Interviewer: The target is bacterial aminodeoxychorismate/anthranilate synthase component 2. Its sequence: MILVLDNYDSFVHNLARYVRLAGYETQVVRSDAIDADGVAALSPEALVLSPGPGTPANAGCCVELVRQFSDTLPILGVCLGHQAIVEAFGGRVVRTAEPLHGRTSLIRHDCGKLFAGAPSPLTVCRYHSLIAEAETLPDCLRATAWTDDGVVMAVEHRSRPIFGVQFHPEAILTEAGQLLIRNFCGAIREE

The starting nanobody, numbered sequentially rather than by an antibody scheme: QVQLVESGGGLVQAGGSLRLSCAASGFTISRYAMWWYRQAPGKEREWVAAISWSGDNTWYADSVKGRFTISRDNAKNTVYLQMNSLKPEDTAVYYCNVLIWRRGRWARRYWGQGTQVTVSA

Computed backbone of the complex, before any changes:
């Protein structure tokens, strides 16, 4: 079972559906209705952090859950969830000069792990006014996807199966979104 | 082959103590979180405790907080459950488990065979 933490996202059930299509049962729980002991008790096989309104600072329980479970469970963060991962490891999340609301962008990616088998460039759907600040990305995270103008669009932890994407793989306009979720749900050998 | 073997169970009077061990083989525990569960007769298996791969974080069920302590010894490839102030309600088969993910495979949870703990009134 994969635990999907819902940050009050309108499309969280499509994200959960992609996880189910990858062969995992899902449980969708509101991020403000569970704590770290509750997550441990459910003993999920992974955490998926949904998109949502607001900032990582206002959704501080997600940041704390990443900190507590980053060495325990695989984690995928989507949009707000990606930003919570960046902040949990000491990076900064800042306002973009040009907010995007349901528009597509081309991204280039590293062709590894999460992006295995995905085309580069890749068309993705975006709904955000906040981005990870590239200059403060912590050493334990590396950027794995970018726009042509240098916006960090994905991150990966260097030693744990922890991934963040700024775009929406669950959105219909995102190319290969189901493949990206399947790649996360696949087993990754630890060193 | 991944294998977990629990030991240290037995019969103990209420108020007593036991230390359970979970010896791992076929993988190295140093990069994996570990869990303890228990199952009393006629009941569902319930979570007891968990420990992060670094040991920096531990979590406990409300029913055992302050009485049980999970720990790990990566050099011995072993996880422990120290059980103090035991109650008859702690009578169960105790299991350890691990979530392992490998390249090209789905994440899988592996269970031990369990060790019986019996607490007499």
């Amino acid at each position: 079972m994969i635990l999907v933490l819902d940050n009050y996202d309108s499309f969280v059930h499509n994200l959960a559906r992609y996880v189910r299509l990858a062969g995992y049962e899902t449980q969708v729980v509101r991020s403000d209705a569970i704590d770290a002991d509750g997550v441990a008790a459910l003993s999920p096989e992974a955490l998926v952090l949904s998109p949502g309104p607001g900032t990582p600072a206002n959704a501080g329980c997600c940041v704390e859950l990443v900190r507590q479970f980053s060495d325990t469970l695989p984690i995928l963060g989507v949009c707000l969830g990606h930003q919570a991962i960046v902040e949990a490891f000491g990076g900064r999340v800042v306002r973009t000069a040009e907010p995007l609301h349901g528009r597509t962008s081309l991204i280039r990616h590293d062709c590894g792990k999460l992006f295995a088998g995905a085309p580069s460039p890749l068309t993705v759907c975006r709904y955000h006014s906040l981005i990870a600040e590239a200059e403060t990305l912590p050493d334990c995270l590396r950027a794995t996807a970018w726009t042509d103008d240098g916006v960090v669009m994905a991150v990966e932890h260097r030693s744990r199966p922890i991934f963040g994407v700024q775009f929406h793989p669950e959105a219909i306009l995102t190319e290969a979104g189901q493949l990206l979720i399947r790649n996360f749900c696949g087993a990754i050998r630890e060193e | 082959q991944v294998q977990l073997v629990e030991s240290g169970g037995g019969l103990v009077q209420a108020g007593g103590s036991l230390r359970l061990s979970c010896a791992a083989s076929g993988f190295t525990i140093s990069r994996y979180a570990m869990w303890w569960y228990r199952q009393a007769p006629g009941k569902e298996r319930e979570w007891v405790a968990a420990i992060s791969w670094s040991g920096d974080n531990t979590w406990y069920a409300d029913s055992v907080k302050g009485r049980f302590t999970i720990s790990r010894d990566n050099a011995k490839n072993t996880v422990y459950l120290q059980m103090n102030s035991l109650k008859p309600e702690d009578t169960a088969v105790y299991y350890c488990n691990v979530l392992i993910w490998r390249r090209g495979r789905w994440a899988r949870r592996y269970w031990g065979q369990g060790t019986q703990v019996t607490v007499s009134a």

Where does it sit?

Designer: On helices and loops around the target's Ala40, Ser43, Glu45, Gln68, Asp71 and Thr72, using all three CDRs and some framework. Nothing here is measured: structures and binding effects are all computed.

Interviewer: What verdict would you give the binder substitution Ser54→Pro?

Designer: Unfavourable; predicted binding goes down. This CDR2 serine hydrogen-bonds to the target's Asp71. Proline cannot donate that bond, and the candidate has no reliable pose.

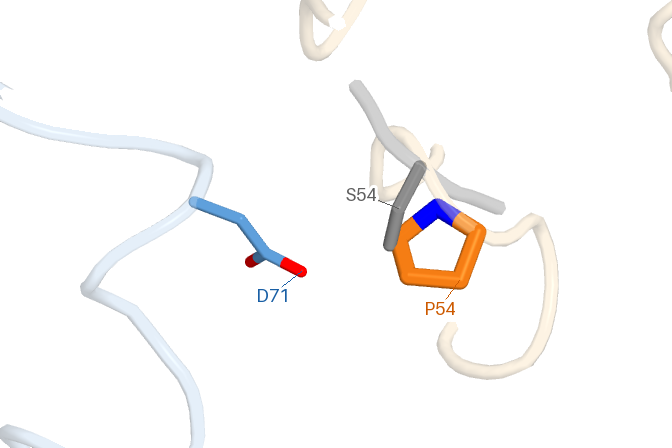
Ser54→Pro beside Asp71, with the old side chain gray, the new one orange and target residues blue. These views use one predicted model apiece and draw its polar contacts as dashes; a bond that most other predictions lack is treated as absent in the text.

Interviewer: Does Trp101→Arg disrupt association?

Designer: No, predicted association is promoted, so we keep it. In CDR3, tryptophan rests against the target's Arg160, Pro161 and Ile188. Arginine retains Ile188, reaches Pro74 and hydrogen-bonds to Glu45's backbone, probably benefiting from a long stem with a polar tip. Elsewhere, the binder's Tyr60 gains a backbone bond to Asp37 and Trp106 meets Gly23, while Trp35 leaves Thr72.

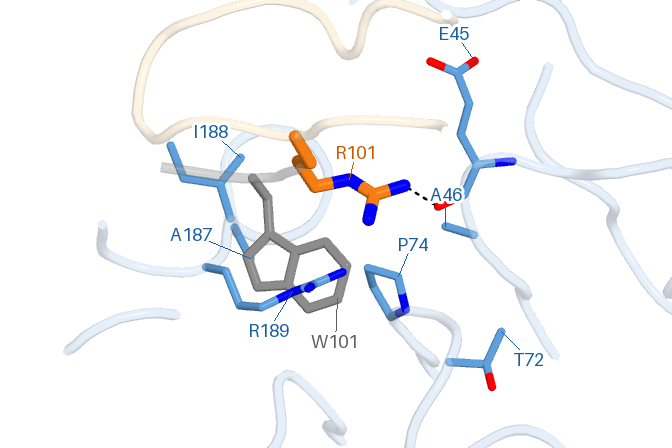
Trp101→Arg near the target's Glu45, Pro74 and Ile188.

Interviewer: Does Asn57→Arg make a weaker binder?

Designer: Yes, a much weaker one is predicted. This CDR2 asparagine lies against the target's Gln68 and hydrogen-bonds to its backbone. Arginine yields no dependable pose, perhaps being too long for that close fit.

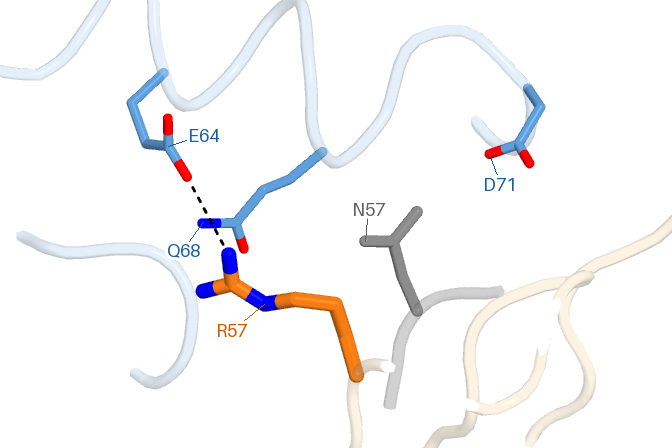
Asn57→Arg near the target's Glu64, Gln68 and Asp71.

Interviewer: Does Ala107→Leu compromise recognition?

Designer: Yes, severely, in the prediction. This CDR3 alanine nestles against the target's Glu45. With leucine the placement becomes uncertain, suggesting little room for a larger hydrophobic group.

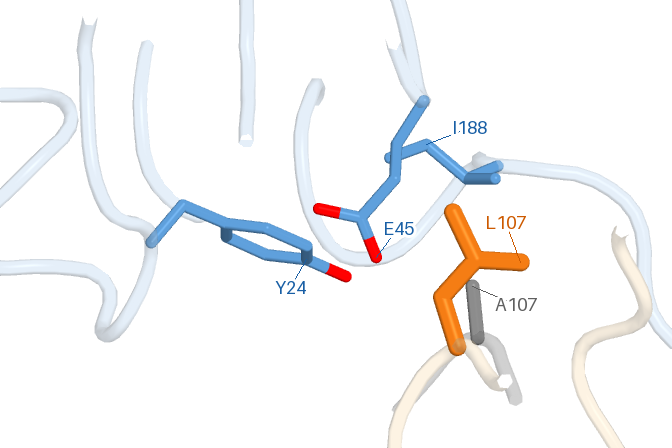
Ala107→Leu near the target's Tyr24, Glu45 and Ile188.

Interviewer: I need something at least as good as the best design so far. Does Trp106→Phe clear that bar?

Designer: Yes, it is predicted to surpass it, and is carried forward. Both CDR3 rings lie against the target's Gly23 and Tyr24. The smaller may fit more comfortably, but the contacts don't explain the gain.

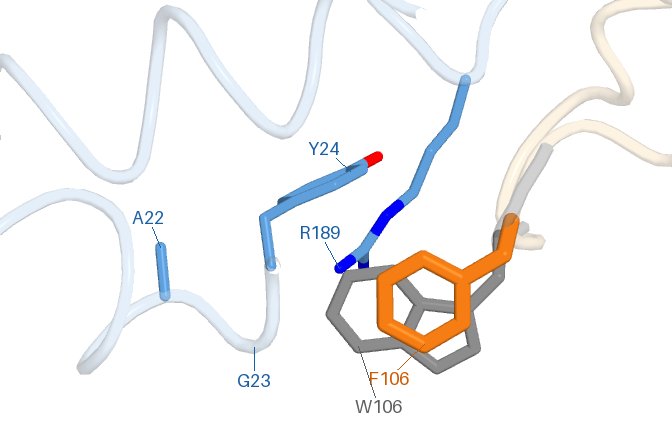
Trp106→Phe beside the target's Gly23 and Tyr24.

Interviewer: Does Tyr32→Arg gain or lose affinity?

Designer: Neither; predicted affinity is about conserved, so tyrosine stays. It has no consistent target contact from CDR1, whereas arginine forms a salt bridge with Glu191. At the target's chain end, water may compete with that pairing.

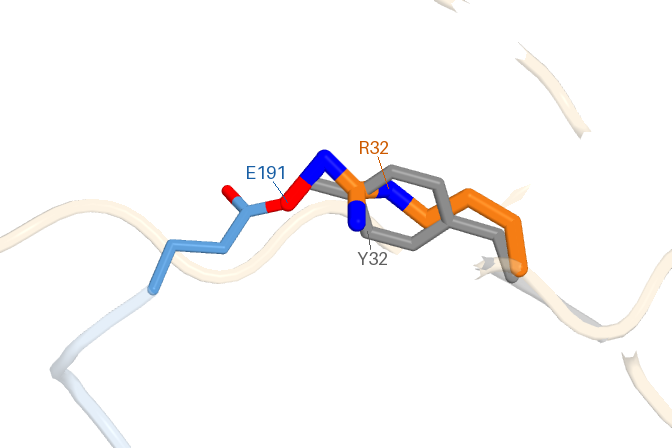
Tyr32→Arg near the target's Glu191.

Interviewer: What is your verdict on Arg103→Pro?

Designer: Neutral; predicted binding is roughly flat, and arginine remains. Its backbone in CDR3 hydrogen-bonds to that of the target's Arg189, while proline only grazes Arg189 and Glu191. The binder's Ser54 also loses a backbone bond to Asp71. Both bonds appear dispensable.

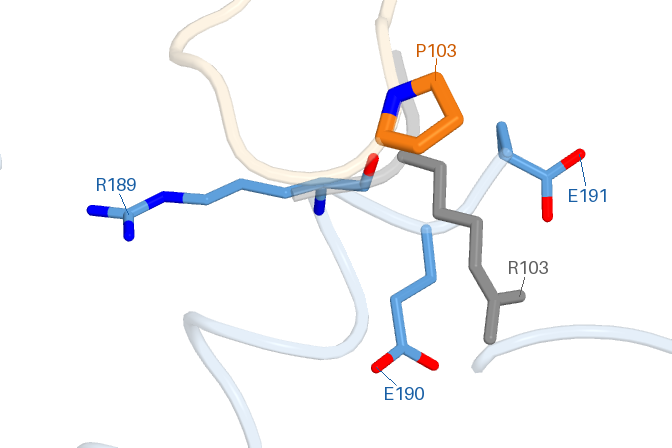
Arg103→Pro near the target's Arg189, Glu190 and Glu191.

Interviewer: Is association disrupted by Arg101→Tyr?

Designer: Yes, heavily, by the prediction. In the best design so far, arginine bonds to the target's Thr72 backbone and lies against Pro74 and Ile188. Tyrosine leaves the pose unresolved; a rigid, neutral ring probably cannot reproduce that arrangement.

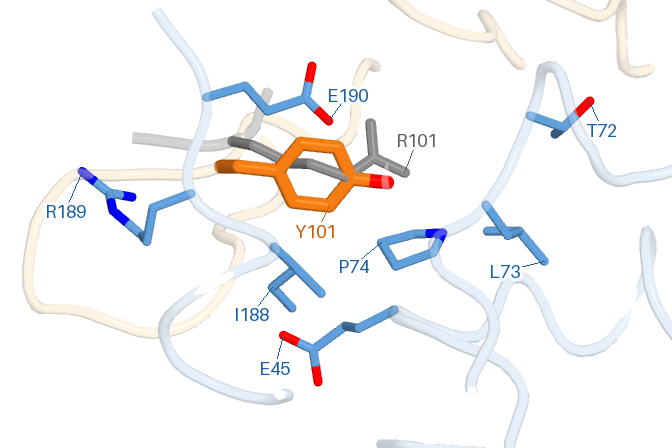
Arg101→Tyr near the target's Thr72, Pro74 and Ile188.

Interviewer: With Arg101 and Phe106 in place, does Ser54→Pro weaken the binder?

Designer: Yes, predicted binding is far weaker. Serine here bonds to the target's Asp71 through both side chain and backbone. Proline offers neither donor and restricts the loop, and again no trustworthy pose emerges.

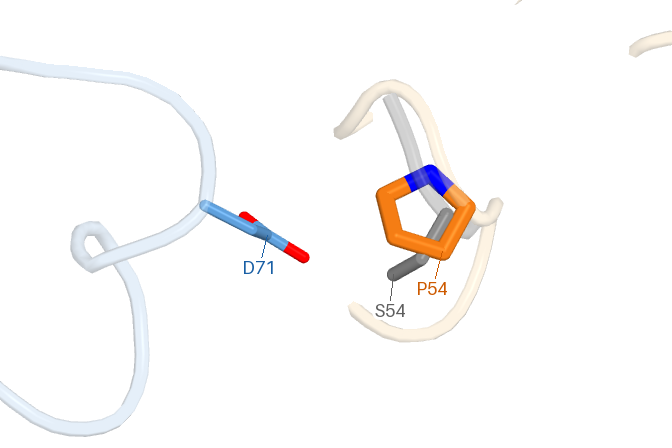
Ser54→Pro next to the target's Asp71.

Interviewer: Is recognition compromised by Gly104→Ile?

Designer: Yes, predicted recognition suffers. Either residue merely brushes the target's Arg189, and the binder's Ser54 loses its backbone bond to Asp71. Isoleucine adds no real packing and may hinder a CDR3 bend that glycine allows.

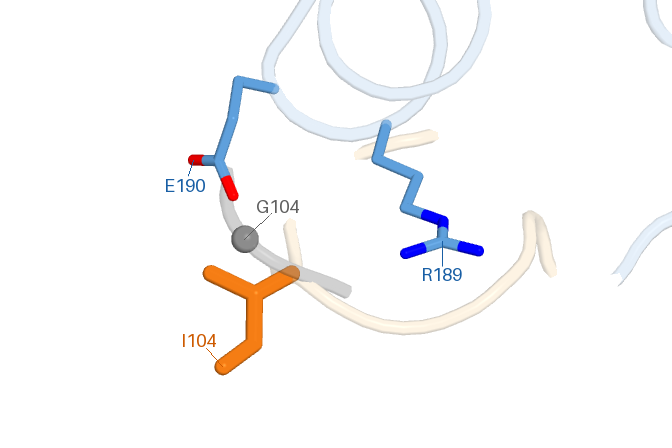
Gly104→Ile near the target's Arg189 and Glu190.

Interviewer: Does Ala33→Ile at least match the best design so far?

Designer: No, it is predicted to fall short. Alanine in CDR1 sits against the target's Thr72, which isoleucine scarcely reaches despite its size. The binder's Trp53 now meets Thr72, and Ser54's backbone bond to Asp71 disappears. The extra bulk may shift the loops.

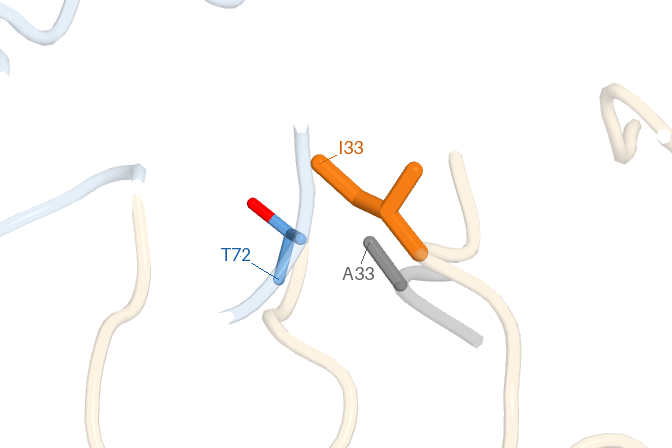
Ala33→Ile beside the target's Thr72.

Interviewer: Is affinity gained or lost with Arg101→Asn?

Designer: Much of the predicted affinity is lost, and there is no settled pose. Asparagine is polar but uncharged, and probably too short to bond to the target's Thr72 backbone while covering Pro74 and Ile188.

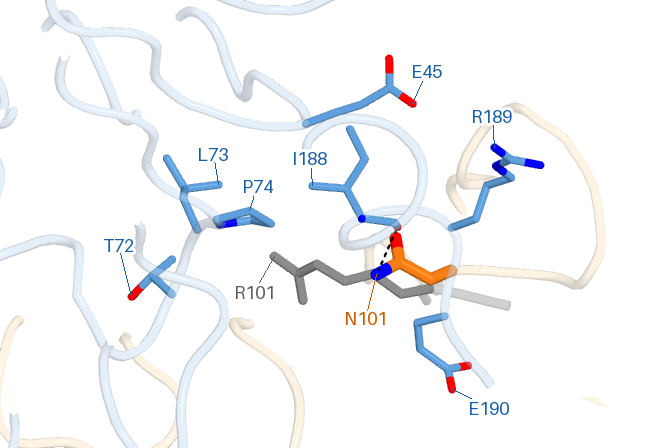
Arg101→Asn near the target's Thr72, Pro74 and Ile188.

Interviewer: How would you judge Arg109→Gln?

Designer: Very unfavourable; predicted binding drops sharply. This CDR3 arginine hydrogen-bonds to the target's Ser43 backbone. Glutamine can donate bonds too, yet gives no convincing pose, so reach or charge may matter.

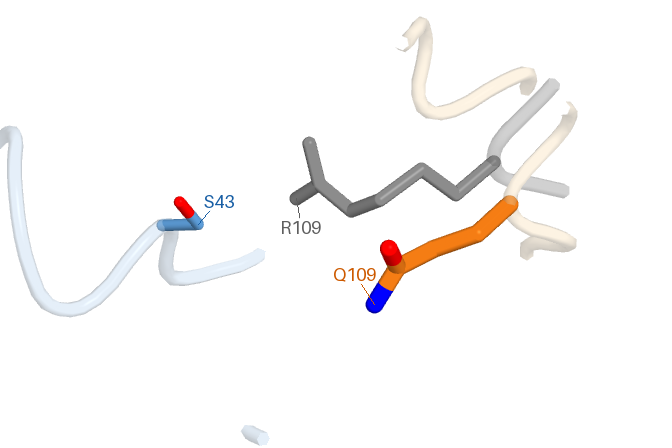
Arg109→Gln beside the target's Ser43.

Interviewer: Does Trp53→Pro disrupt association?

Designer: No, predicted association is greatly promoted, and proline is adopted. In CDR2, tryptophan lies against the target's Asp71 and hydrogen-bonds to its side chain and backbone. Proline gives up those bonds, and Ser54's backbone bond goes too, but it fits against both Asp71 and Thr72. Close fit may count for more here than hydrogen bonding.

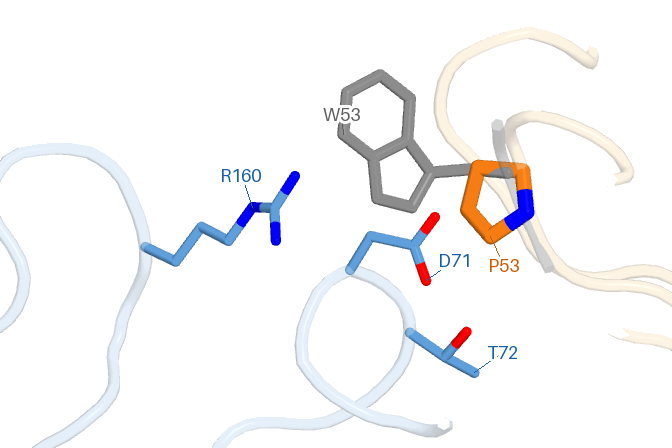
Trp53→Pro near the target's Asp71, Thr72 and Arg160.

Interviewer: Would Pro53→Tyr give a weaker binder?

Designer: Yes, the prediction is weaker. Tyrosine keeps the target's Asp71 but loses Thr72, although the binder's Trp35 gains packing against Ser43. Like tryptophan, it may be too bulky to settle here.

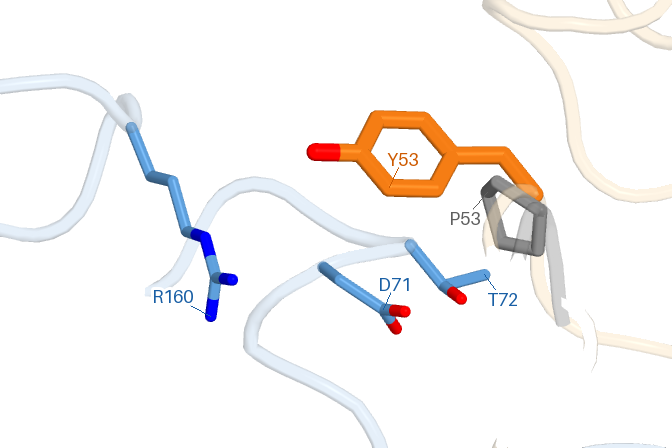
Pro53→Tyr near the target's Asp71, Thr72 and Arg160.

Interviewer: Does Arg109→Tyr compromise recognition?

Designer: Yes, predicted recognition falls steeply. Tyrosine keeps the bond to the target's Ser43 backbone, so the contacts don't explain it. Both glutamine and tyrosine remove a positive charge near the target's Glu45, which may be the common cause.

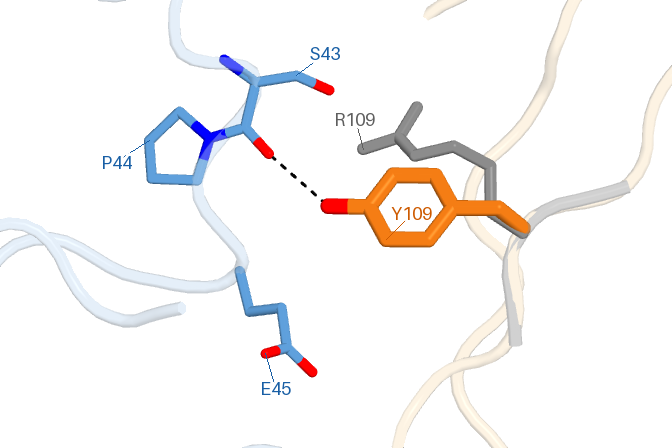
Arg109→Tyr near the target's Ser43, Pro44 and Glu45.

Interviewer: Is Pro53→Met at least as good as the best design so far?

Designer: It about matches it in the prediction, so proline stays. Methionine lies against the target's Asp71 and replaces packing on Thr72 with a backbone bond. The binder's Trp35 gains packing against Ser43, and Ser54 recovers its backbone bond to Asp71. Proline's rigidity therefore seems unnecessary.

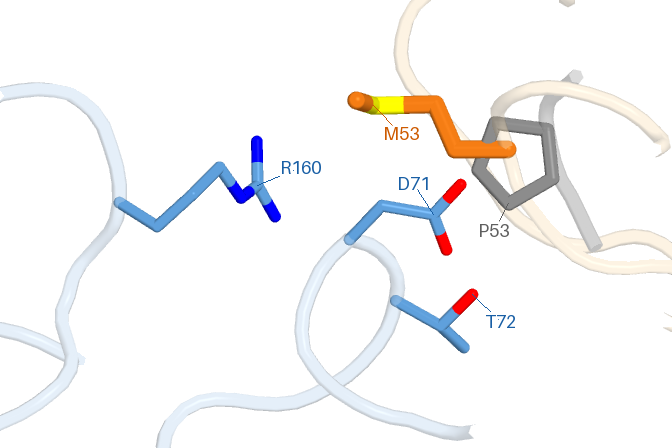
Pro53→Met near the target's Asp71, Thr72 and Arg160.

Interviewer: Does Arg101→His gain or lose affinity?

Designer: It loses predicted affinity. Arginine now bonds to the backbones of the target's Glu45 and Thr72 and lies against Pro74. Histidine packs against Pro74 and Ile188 but makes neither bond, suggesting that packing alone is insufficient.

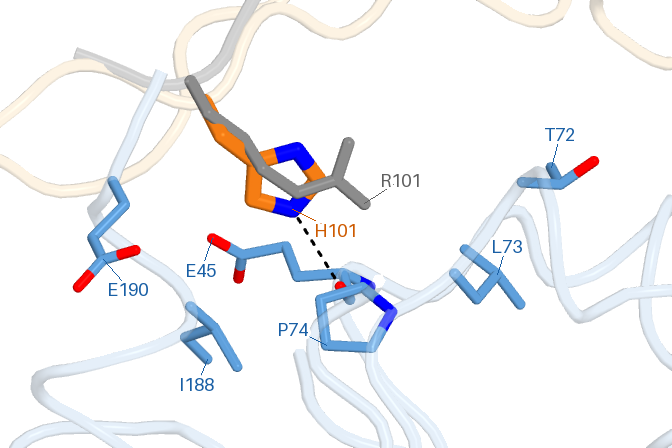
Arg101→His near the target's Glu45, Thr72, Pro74 and Ile188.

Interviewer: Which design comes out best?

Designer: The one combining Trp53→Pro, Trp101→Arg and Trp106→Phe. It is predicted to bind far better than the start, with a confidently modelled interface. Its sequence: QVQLVESGGGLVQAGGSLRLSCAASGFTISRYAMWWYRQAPGKEREWVAAISPSGDNTWYADSVKGRFTISRDNAKNTVYLQMNSLKPEDTAVYYCNVLIRRRGRFARRYWGQGTQVTVSA

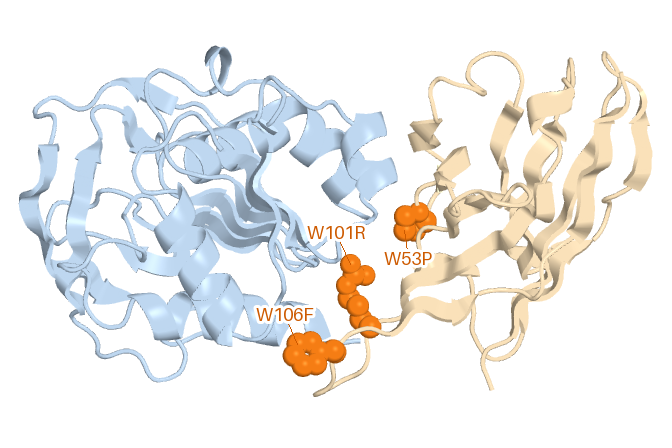
The final complex, with the target pale blue, the binder pale orange and the side chains that differ from the start as orange spheres.

Interviewer: What does this target want from a binder?

Designer: In CDR3, the predictions favour arginine at 101, reaching the target's Glu45 and Thr72 backbones across Pro74, arginine at 109 by Ser43, and phenylalanine at 106 against Gly23 and Tyr24. In CDR2, they favour proline or methionine at 53 against Asp71 and Thr72, serine at 54 for Asp71, and asparagine at 57 for Gln68.

The binder's Trp35, Tyr37, Trp47, Trp59, Tyr60 and Lys65 supply further contacts around the target's Asp37, Ala40, Ser43 and Gln68, though their alternatives are untested.

The predictions argue against bulky replacements at binder positions 33, 57, 104 and 107, large aromatics at 53, proline at 54, and giving up Arg101 or Arg109. An added salt bridge at the edge brings no clear predicted benefit.